# Antibody mutations against a ParE-like toxin domain

The target was a bacterial protein containing a ParE-like toxin domain from a type II toxin-antitoxin system. The site comprised its N-terminal tail, the strand that follows, and the face of a neighbouring helix.

Target sequence: MIMNLTIKQSNSFKKTVKKLPKQYKAILDEDVRKLANAPEIGERKKGDLDFLRVHKFNLSNQEVLLAYMYKNEELVLTLLKLGTHENFYRDIKNIF

Starting antibody Fv: VH: QVQLVQSGAEVKKPGASVKVSCKASGYTFTDYYMHWVRQAPGQGLEWMGYIIPKSGDTSYHQNFKDRVTMTRDTSISTAYMELSRLRSDDTAVYYCARILDPNSPVQFLGIWGQGTTVTVSS VL: DIVMSQSPSSLSASVGDRVTITCKSSQSDSDNDYAALLLAWYQQKPGKSPKLLIYWGDIRESGVPDRFSGSGSGTDFTLTISSLQPEDFATYYCQQTYGSTTFGQGTKLEIK

The predicted pose of the binder on its target:
């Protein structure tokens, strides 16, 4: 078993991150560190999306949803969604 | 107090083998991976591999996989690294190092043994 | 394997100086935006074992003075000592644990 974590990003995640102001990027990076240190803290989704987990955190006055996959020591940052729940499920399915 | 104490210096001929021990104390030996890192004189650190003391499973760097064997004896909290078919460029200080956080999938090396000097000369 | 290249390989400085040591990964930038999180810095004094200084790219280990800081992004990583003290003269190594474990070749910091 390999214990060395790798961290990858979907194109959707990369696009969203590019648009963030630097101070918001710093908050995101801290929560990515929390996730990398404990990749199973995110809530596992049900049904046809059961391969995904979602980590919630606050970015100023907004709740942020970070959808990701974790398997075989690989963490894939899949979607970053500002605001709560609206169209999140649809946006996830558009990536796949 | 967490401590890793290694066996004493060794002088070997080319073609011989060396087995370095690393005795752990002050923590639960089987909870933490143990890495081995060497350093040739005047040179940098070279990662060799690790052992999972609970299972005995190992992972070796490709440069060493044909010559290195890492083992442990959980009854005495001791890890071992054996390097065979020694060459003069195996002359180095050999370190054992314990990971920082056993619950993290990322393995930073938090505690180091004092090092064991192995000299290979004809 | 990933190659970690440190710069400079040696450096002379005076007590009180600000010192910057860099480490660069050979891994591709396009897939590696968070490689800095999987980075550690070690200090080694002559005749002694390495000592972990910084992990997760910028977290100081217990007992490490706050004059030591880590930063970086992509494939470029930096250790900064803001005001050099006599006990800081040592060799410094970066380590990346992204996918595999690789050390830089070291930076020797000497008193001027």
């Amino acid at each position: 078993m390999i214990m060395n974590l790798t961290i990858k990003q979907s194109n959707s995640f990369k696009k969203t991150v590019k648009k963030l102001p630097k101070q918001y990027k710093a908050i995101l990076d801290e929560d990515v560190r929390k996730l990398a240190n404990a990749p199973e803290i995110g809530e596992r989704k049900k049904g046809d999306l059961d391969f995904l987990r979602v980590h919630k955190f606050n970015l100023s006055n907004q709740e942020v949803l970070l959808a990701y996959m974790y398997k075989n020591e690989e963490l894939v940052l899949t979607l970053l969604k500002l605001g709560t729940h609206e169209n999140f499920y649809r946006d996830i399915k558009n990536i796949f | 107090q967490v401590q890793l104490v290694q066996s004493g210096a060794e002088v070997k001929k080319p073609g011989a083998s060396v087995k370095v021990s690393c005795k752990a104390s002050g923590y639960t030996f089987t909870d933490y991976y143990m890495h081995w890192v060497r350093q040739a004189p005047g040179q940098g650190l070279e990662w060799m591999g690790y052992i999972i003391p609970k299972s005995g499973d190992t992972s070796y760097h490709q440069n060493f996989k044909d010559r290195v064997t890492m083992t442990r004896d959980t009854s005495i909290s001791t890890a071992y690294m054996e390097l065979s078919r020694l060459r003069s460029d195996d002359t180095a200080v050999y370190y054992c190092a314990r990971i920082l956080d056993p619950n993290s999938p990322v393995q930073f090396l938090g505690i180091w043994g004092q090092g064991t000097t192995v000299t290979v000369s004809s | 394997d990933i190659v970690m290249s440190q710069s400079p390989s040696s450096l002379s400085a005076s007590v009180g100086d600000r010192v910057t040591i860099t480490c660069k990964s050979s891994q591709s930038d396009s897939d590696n935006d968070y490689a800095a999180l999987l980075l550690a810095w070690y200090q080694q004094k002559p005749g002694k074992s390495p000592k972990l200084l910084i992990y997760w790219g910028d977290i100081r280990e217990s007992g490490v003075p706050d004059r030591f800081s880590g930063s970086g992004s992509g494939t470029d990583f930096t250790l900064t000592i803001s005001s050099l003290q006599p006990e800081d003269f040592a060799t410094y190594y970066c380590q990346q644990t992204y996918g595999s474990t690789t050390f830089g070749q070291g930076t020797k910091l000497e008193i001027k």

Antibody residues carry H: for the heavy chain or L: for the light, and target residues have no prefix. Numbering is sequential along each chain. All structures and binding outcomes came from computation rather than experiment.

## L:Ile59→Arg

The starting Fv served as the first running best. Its L:Ile59, in CDR-L2, rested against Arg33. With arginine substituted, the modelled complex appeared less stable. No reliable pose emerged, so the cause remained open.

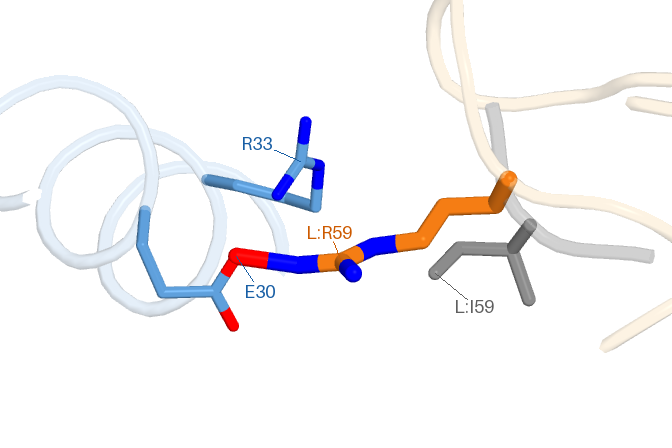
L:Ile59→Arg beside Glu30 and Arg33, with the old side chain gray, the new one orange and target residues blue. Each close-up shows one of several predicted models, with close polar atoms joined by dashes; a bond that most other predictions lack is treated as absent in the text.

## L:Thr97→Ile

L:Thr97 in CDR-L3 grazed Asn4 and Leu5. Benchmarked against the running best, the isoleucine mutant ranked lower for predicted binding. Its contacts were uncertain, but a small polar side chain may have better suited the space beside the Asn4 amide.

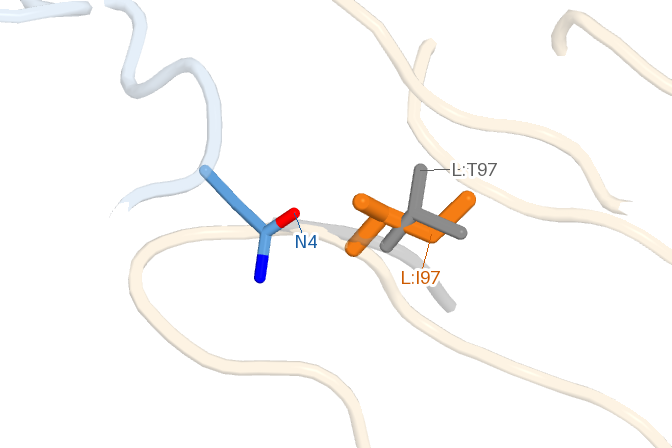
L:Thr97→Ile beside target Asn4.

## L:Leu38→Arg

L:Leu38 in CDR-L1 made only light contact with Leu5 and Ile7. Predicted binding with arginine was weaker than for the running best. The mutant could not be placed reliably, though a long, charged side chain was plausibly a poor match for these hydrophobic neighbours.

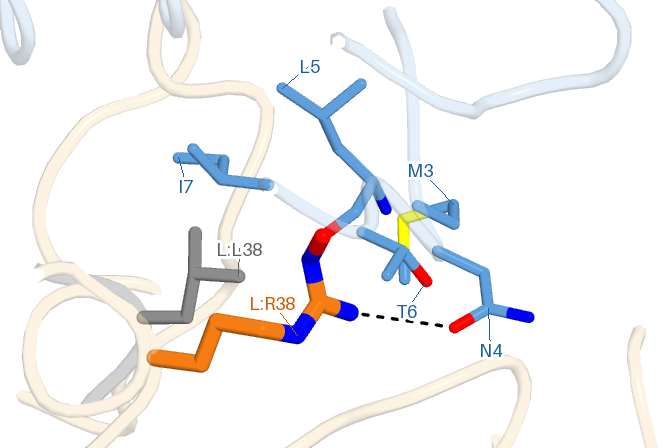
L:Leu38→Arg along target Met3 to Ile7.

## L:Tyr98→Arg

L:Tyr98 in CDR-L3 lay against Thr6 and Ile7 and hydrogen-bonded to the Ile7 backbone. For the arginine mutant, computed affinity fell relative to the running best. Its geometry was unresolved. Arginine can donate hydrogen bonds, but probably could not reproduce the fit of an aromatic ring along the strand.

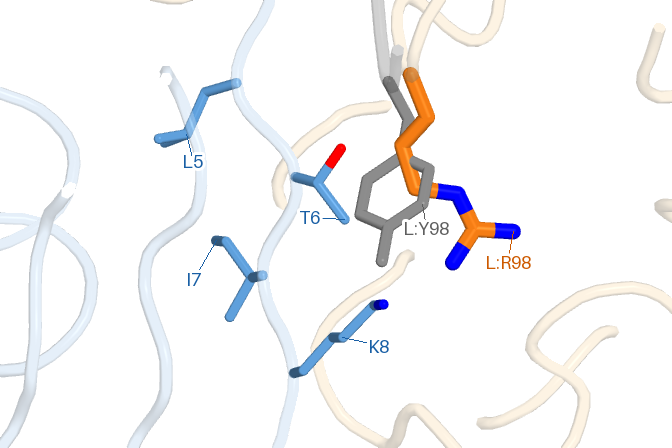
L:Tyr98→Arg along target Leu5 to Lys8.

## L:Thr101→Leu

L:Thr101 in CDR-L3 formed a hydrogen bond with Asn4. Against the leucine mutant, the predicted advantage went to the running best. No dependable structure resulted, but leucine's side chain cannot hydrogen-bond, which likely contributed.

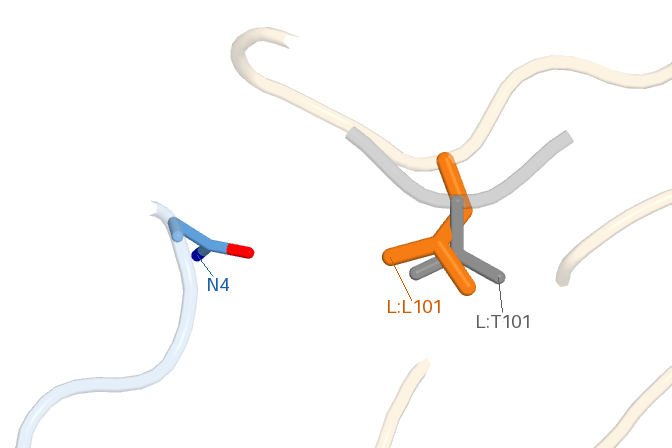
L:Thr101→Leu beside target Asn4.

## H:Ser104→Tyr and L:Tyr34→Met

H:Ser104 in CDR-H3 hydrogen-bonded to Asn37, while L:Tyr34 in CDR-L1 nestled among Ile7, Gln9, Val32 and Leu77. As a result of these mutations, predicted affinity was lost. The new contacts were unclear, and either crowding near Asn37 or removal of the light-chain ring could have been responsible.

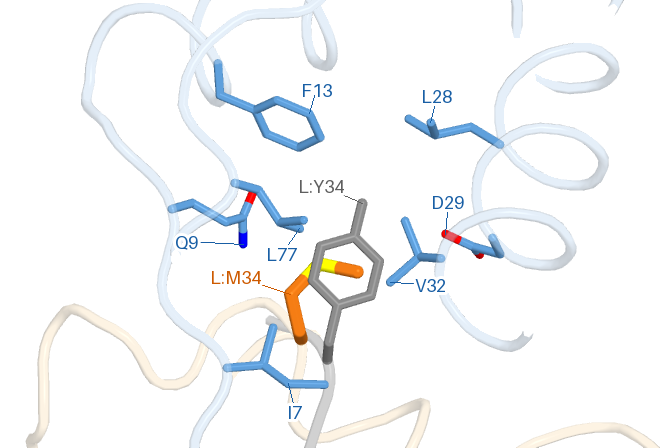
L:Tyr34→Met among target residues including Ile7, Gln9, Val32 and Leu77.

## H:Pro105→Trp and L:Trp56→Thr

H:Pro105 in CDR-H3 contacted Asn37 and Pro39, and L:Trp56 in CDR-L2 covered Arg33, Ala36 and Asn37. Carrying both mutations, the modelled complex appeared less stable than the running best, and its arrangement was uncertain. Threonine may have covered too little of the helix, or replacing proline may have reshaped CDR-H3. The effects could not be separated.

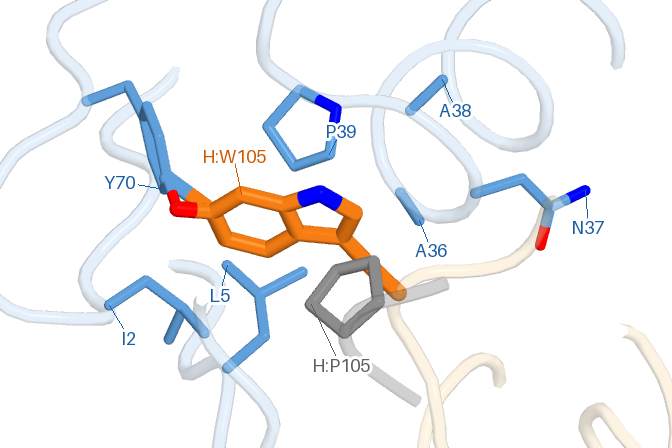
H:Pro105→Trp near target residues including Leu5, Asn37, Pro39 and Tyr70.

## H:Tyr50→Arg

H:Tyr50 in CDR-H2 brushed Ile2 and Met3. The arginine mutant ranked about equally with the running best for predicted binding and was not kept. Arginine made no persistent target contact, suggesting that little depended on this position in the starting interface.

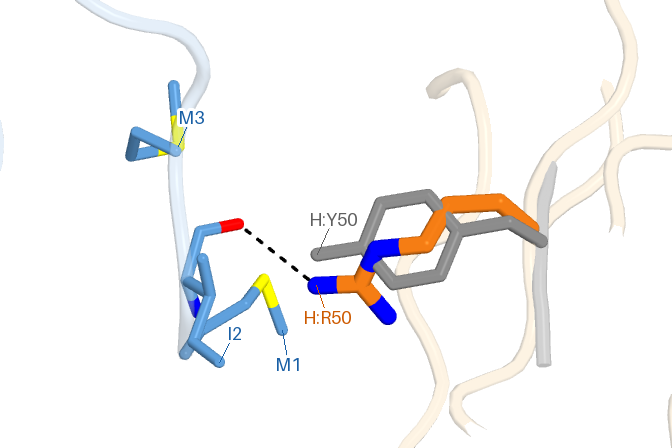
H:Tyr50→Arg near target Met1, Ile2 and Met3.

## H:Pro105→Tyr and L:Tyr34→Leu

This pair replaced the proline against Asn37 and Pro39 and the tyrosine against Ile7, Gln9, Val32 and Leu77. Binding was predicted to be weaker than for the running best, and no trustworthy pose was obtained. Both mutants lacking the L:Tyr34 ring had now lost ground, consistent with a preference for an aromatic there, although each also altered CDR-H3.

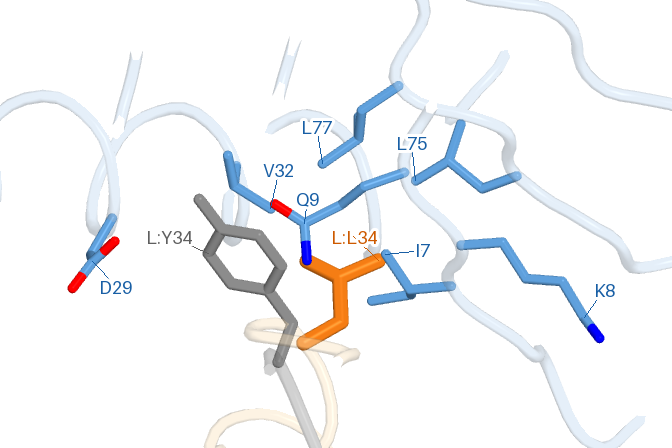
L:Tyr34→Leu, overlaid on the earlier design's pose, near target residues including Ile7, Gln9, Val32 and Leu77.

## L:Leu38→Val and L:Ser100→Gln

L:Leu38 lay just within reach of Leu5 and Ile7, as did L:Ser100 in CDR-L3 of Asn4. For the double mutant, expected affinity dropped below that of the running best. Its placement was unsettled, and the faint original contacts did not explain the loss.

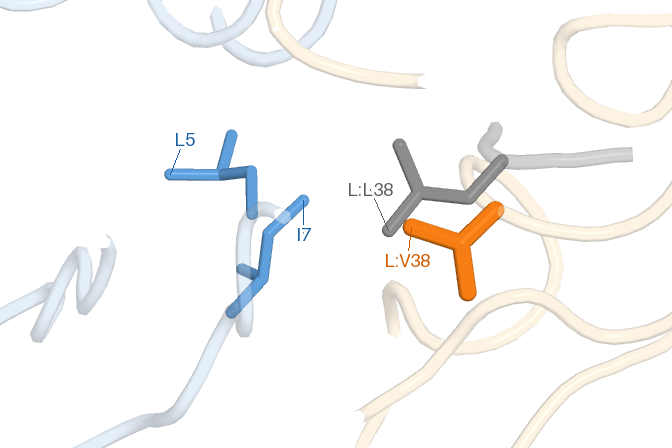
L:Leu38→Val beside target Leu5 and Ile7.

## L:Ile59→Thr and L:Thr97→Arg

L:Ile59 leaned on Arg33, and L:Thr97 skimmed Asn4 and Leu5. In computed binding, the running best held the advantage over this pair. The new contacts could not be assigned. Arginine, like isoleucine earlier, may have been too bulky to replace L:Thr97, but the accompanying mutation could also have mattered.

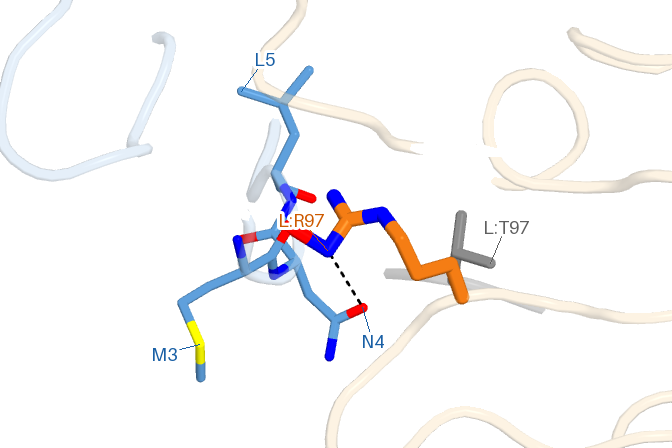
L:Thr97→Arg near target Met3, Asn4 and Leu5.

## H:Tyr33→Phe and L:Ser30→Thr

H:Tyr33 in CDR-H1 had no lasting target contact, and L:Ser30 in CDR-L1 scarcely reached Lys14. With these mutations, predicted affinity was neither appreciably gained nor lost. That seemed reasonable for conservative changes at the periphery, although the mutant's pose was uncertain. The starting Fv remained the running best.

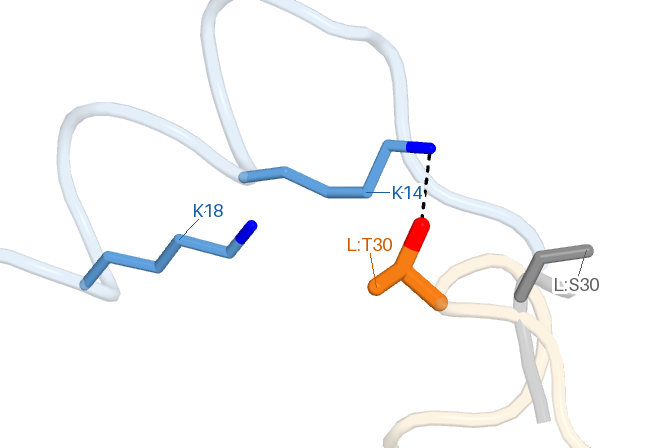
L:Ser30→Thr near target Lys14 and Lys18.

## L:Ala36→Pro and L:Ile59→Arg

L:Ala36 in CDR-L1 made no consistent contact with the target, whereas L:Ile59 sat against Arg33. Carrying both mutations, the modelled complex appeared far more stable, and this mutant became the running best.

L:Arg59 formed a salt bridge with Glu30 and still lay against Arg33, despite their like charges. L:Pro36 had no regular target contact. Elsewhere, H:Asp57 met Ile2, and H:Asp101 packed against and hydrogen-bonded to Asn37. Contacts of H:Val106 with Leu5 and L:Leu37 with Val32 disappeared.

Because the arginine alone had been unfavourable, the proline evidently made the difference in that background, perhaps by restricting CDR-L1 and shifting how the Fv sat. Proline was not tried alone, so the arginine's contribution remained unknown.

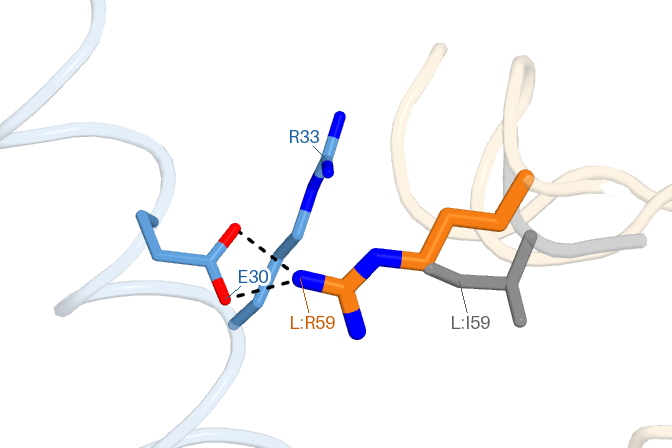
L:Ile59→Arg beside target Glu30 and Arg33.

## H:Asp101→Tyr

In the new running best, H:Asp101 in CDR-H3 both hydrogen-bonded to Asn37 and rested against it. Benchmarked against that design, the tyrosine mutant ranked higher for predicted binding and was carried forward.

Tyrosine kept the packing but not the hydrogen bond. L:Leu37 regained Val32, and L:Trp56 added a hydrogen bond from its backbone to Arg33. A broad, neutral ring may have suited the helix end better than a carboxylate, which is costly to shield from water.

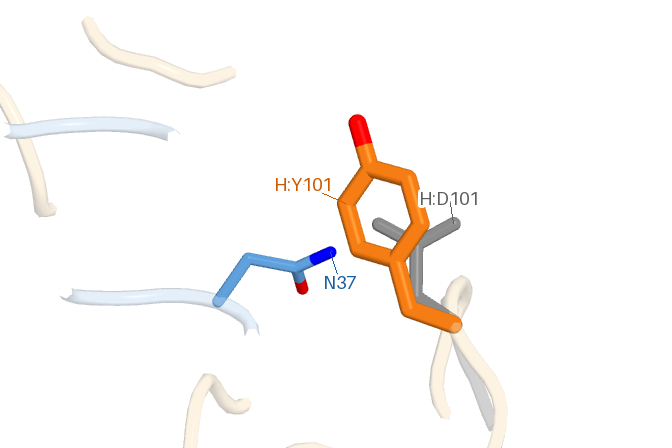
H:Asp101→Tyr beside target Asn37.

## H:Ser104→Val

H:Ser104 now sat against Asn37 and hydrogen-bonded to its backbone and side chain. With valine there, predicted binding was far weaker than for the running best.

Valine still touched Asn37 but lost the hydrogen bonds. H:Pro105 left Pro39, reached Glu73 and made a main-chain hydrogen bond with Leu5. H:Val106 exchanged Ala36 for Leu5, and L:Leu37 lost Val32. The new contacts apparently could not compensate for the missing hydroxyl.

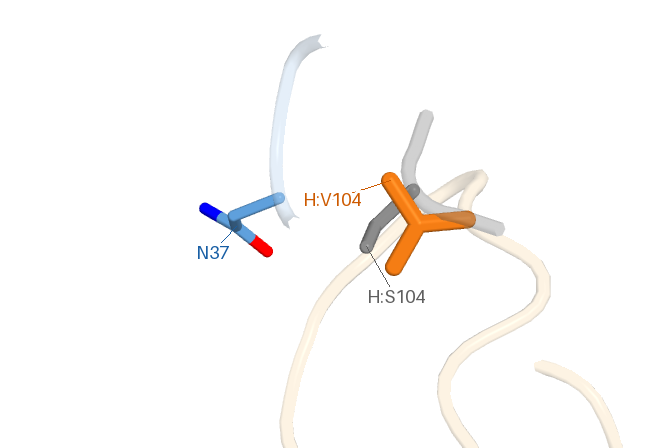
H:Ser104→Val beside target Asn37.

## H:Ser104→Gly

Glycine removed the same serine side chain that hydrogen-bonded to Asn37. For this mutant, computed affinity fell relative to the running best, which was retained.

Glycine hardly reached Asn37. H:Pro105 gained Leu5, H:Gln107 met Asn4, and L:Asn32 hydrogen-bonded to the Ile7 backbone. However, L:Asp33 lost its hydrogen bond to Gln9, H:Val106 lost Ala36, and L:Leu37 lost Val32. Both serine replacements pointed to the hydroxyl as important, and valine's larger penalty may have reflected added nonpolar bulk against polar groups.

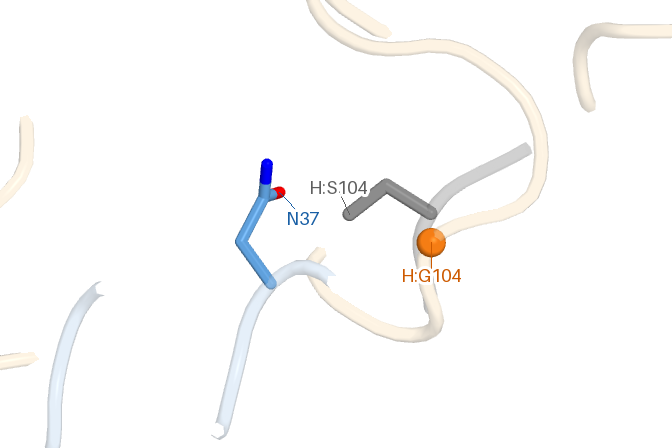
H:Ser104→Gly beside target Asn37.

## Final design: L:Ala36→Pro, L:Ile59→Arg and H:Asp101→Tyr

The best design overall carried these three mutations. It ranked far above the start for predicted binding, and its interface was modelled with confidence.

Final sequence: VH: QVQLVQSGAEVKKPGASVKVSCKASGYTFTDYYMHWVRQAPGQGLEWMGYIIPKSGDTSYHQNFKDRVTMTRDTSISTAYMELSRLRSDDTAVYYCARILYPNSPVQFLGIWGQGTTVTVSS VL: DIVMSQSPSSLSASVGDRVTITCKSSQSDSDNDYAPLLLAWYQQKPGKSPKLLIYWGDRRESGVPDRFSGSGSGTDFTLTISSLQPEDFATYYCQQTYGSTTFGQGTKLEIK

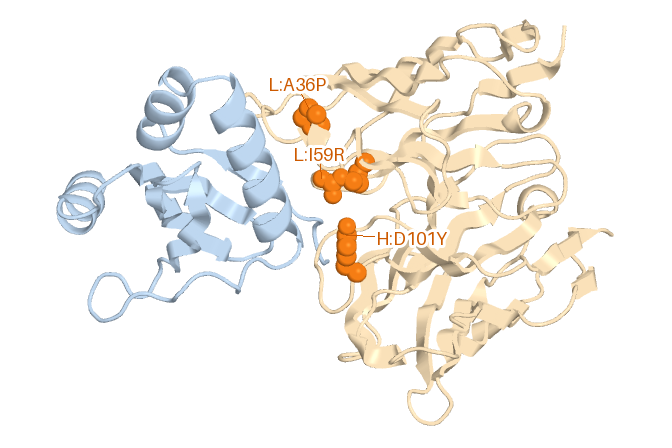
The final complex, with the target pale blue, the antibody pale orange and the mutated side chains as orange spheres.

## What the predictions favoured

Along the target's tail and strand, the predictions favoured aromatic packing flanked by small polar groups. L:Tyr98 lay on Thr6 and Ile7, and L:Tyr34 occupied the largely hydrophobic patch around Ile7, Val32 and Leu77. L:Thr97 and L:Thr101 hydrogen-bonded to Asn4, while L:Gly99 paired its backbone with those of Asn4 and Leu5.

At the helix, they favoured the small hydroxyl side chain of H:Ser104 and the ring of H:Tyr101 beside Asn37. L:Trp56 covered the helix face, and L:Asp58 and L:Arg59 offered complementary charges to Arg33 and Glu30, respectively. That arginine featured in an improvement only alongside L:Pro36, so a residue without direct contacts was worth considering too.

The predictions argued most strongly against valine in place of H:Ser104. They also disfavoured glycine there, arginine in place of L:Leu38 or L:Tyr98, and larger hydrophobic replacements for the threonines beside Asn4. Keeping L:Tyr34, L:Trp56 and H:Pro105 looked prudent, although that evidence came only from double mutants.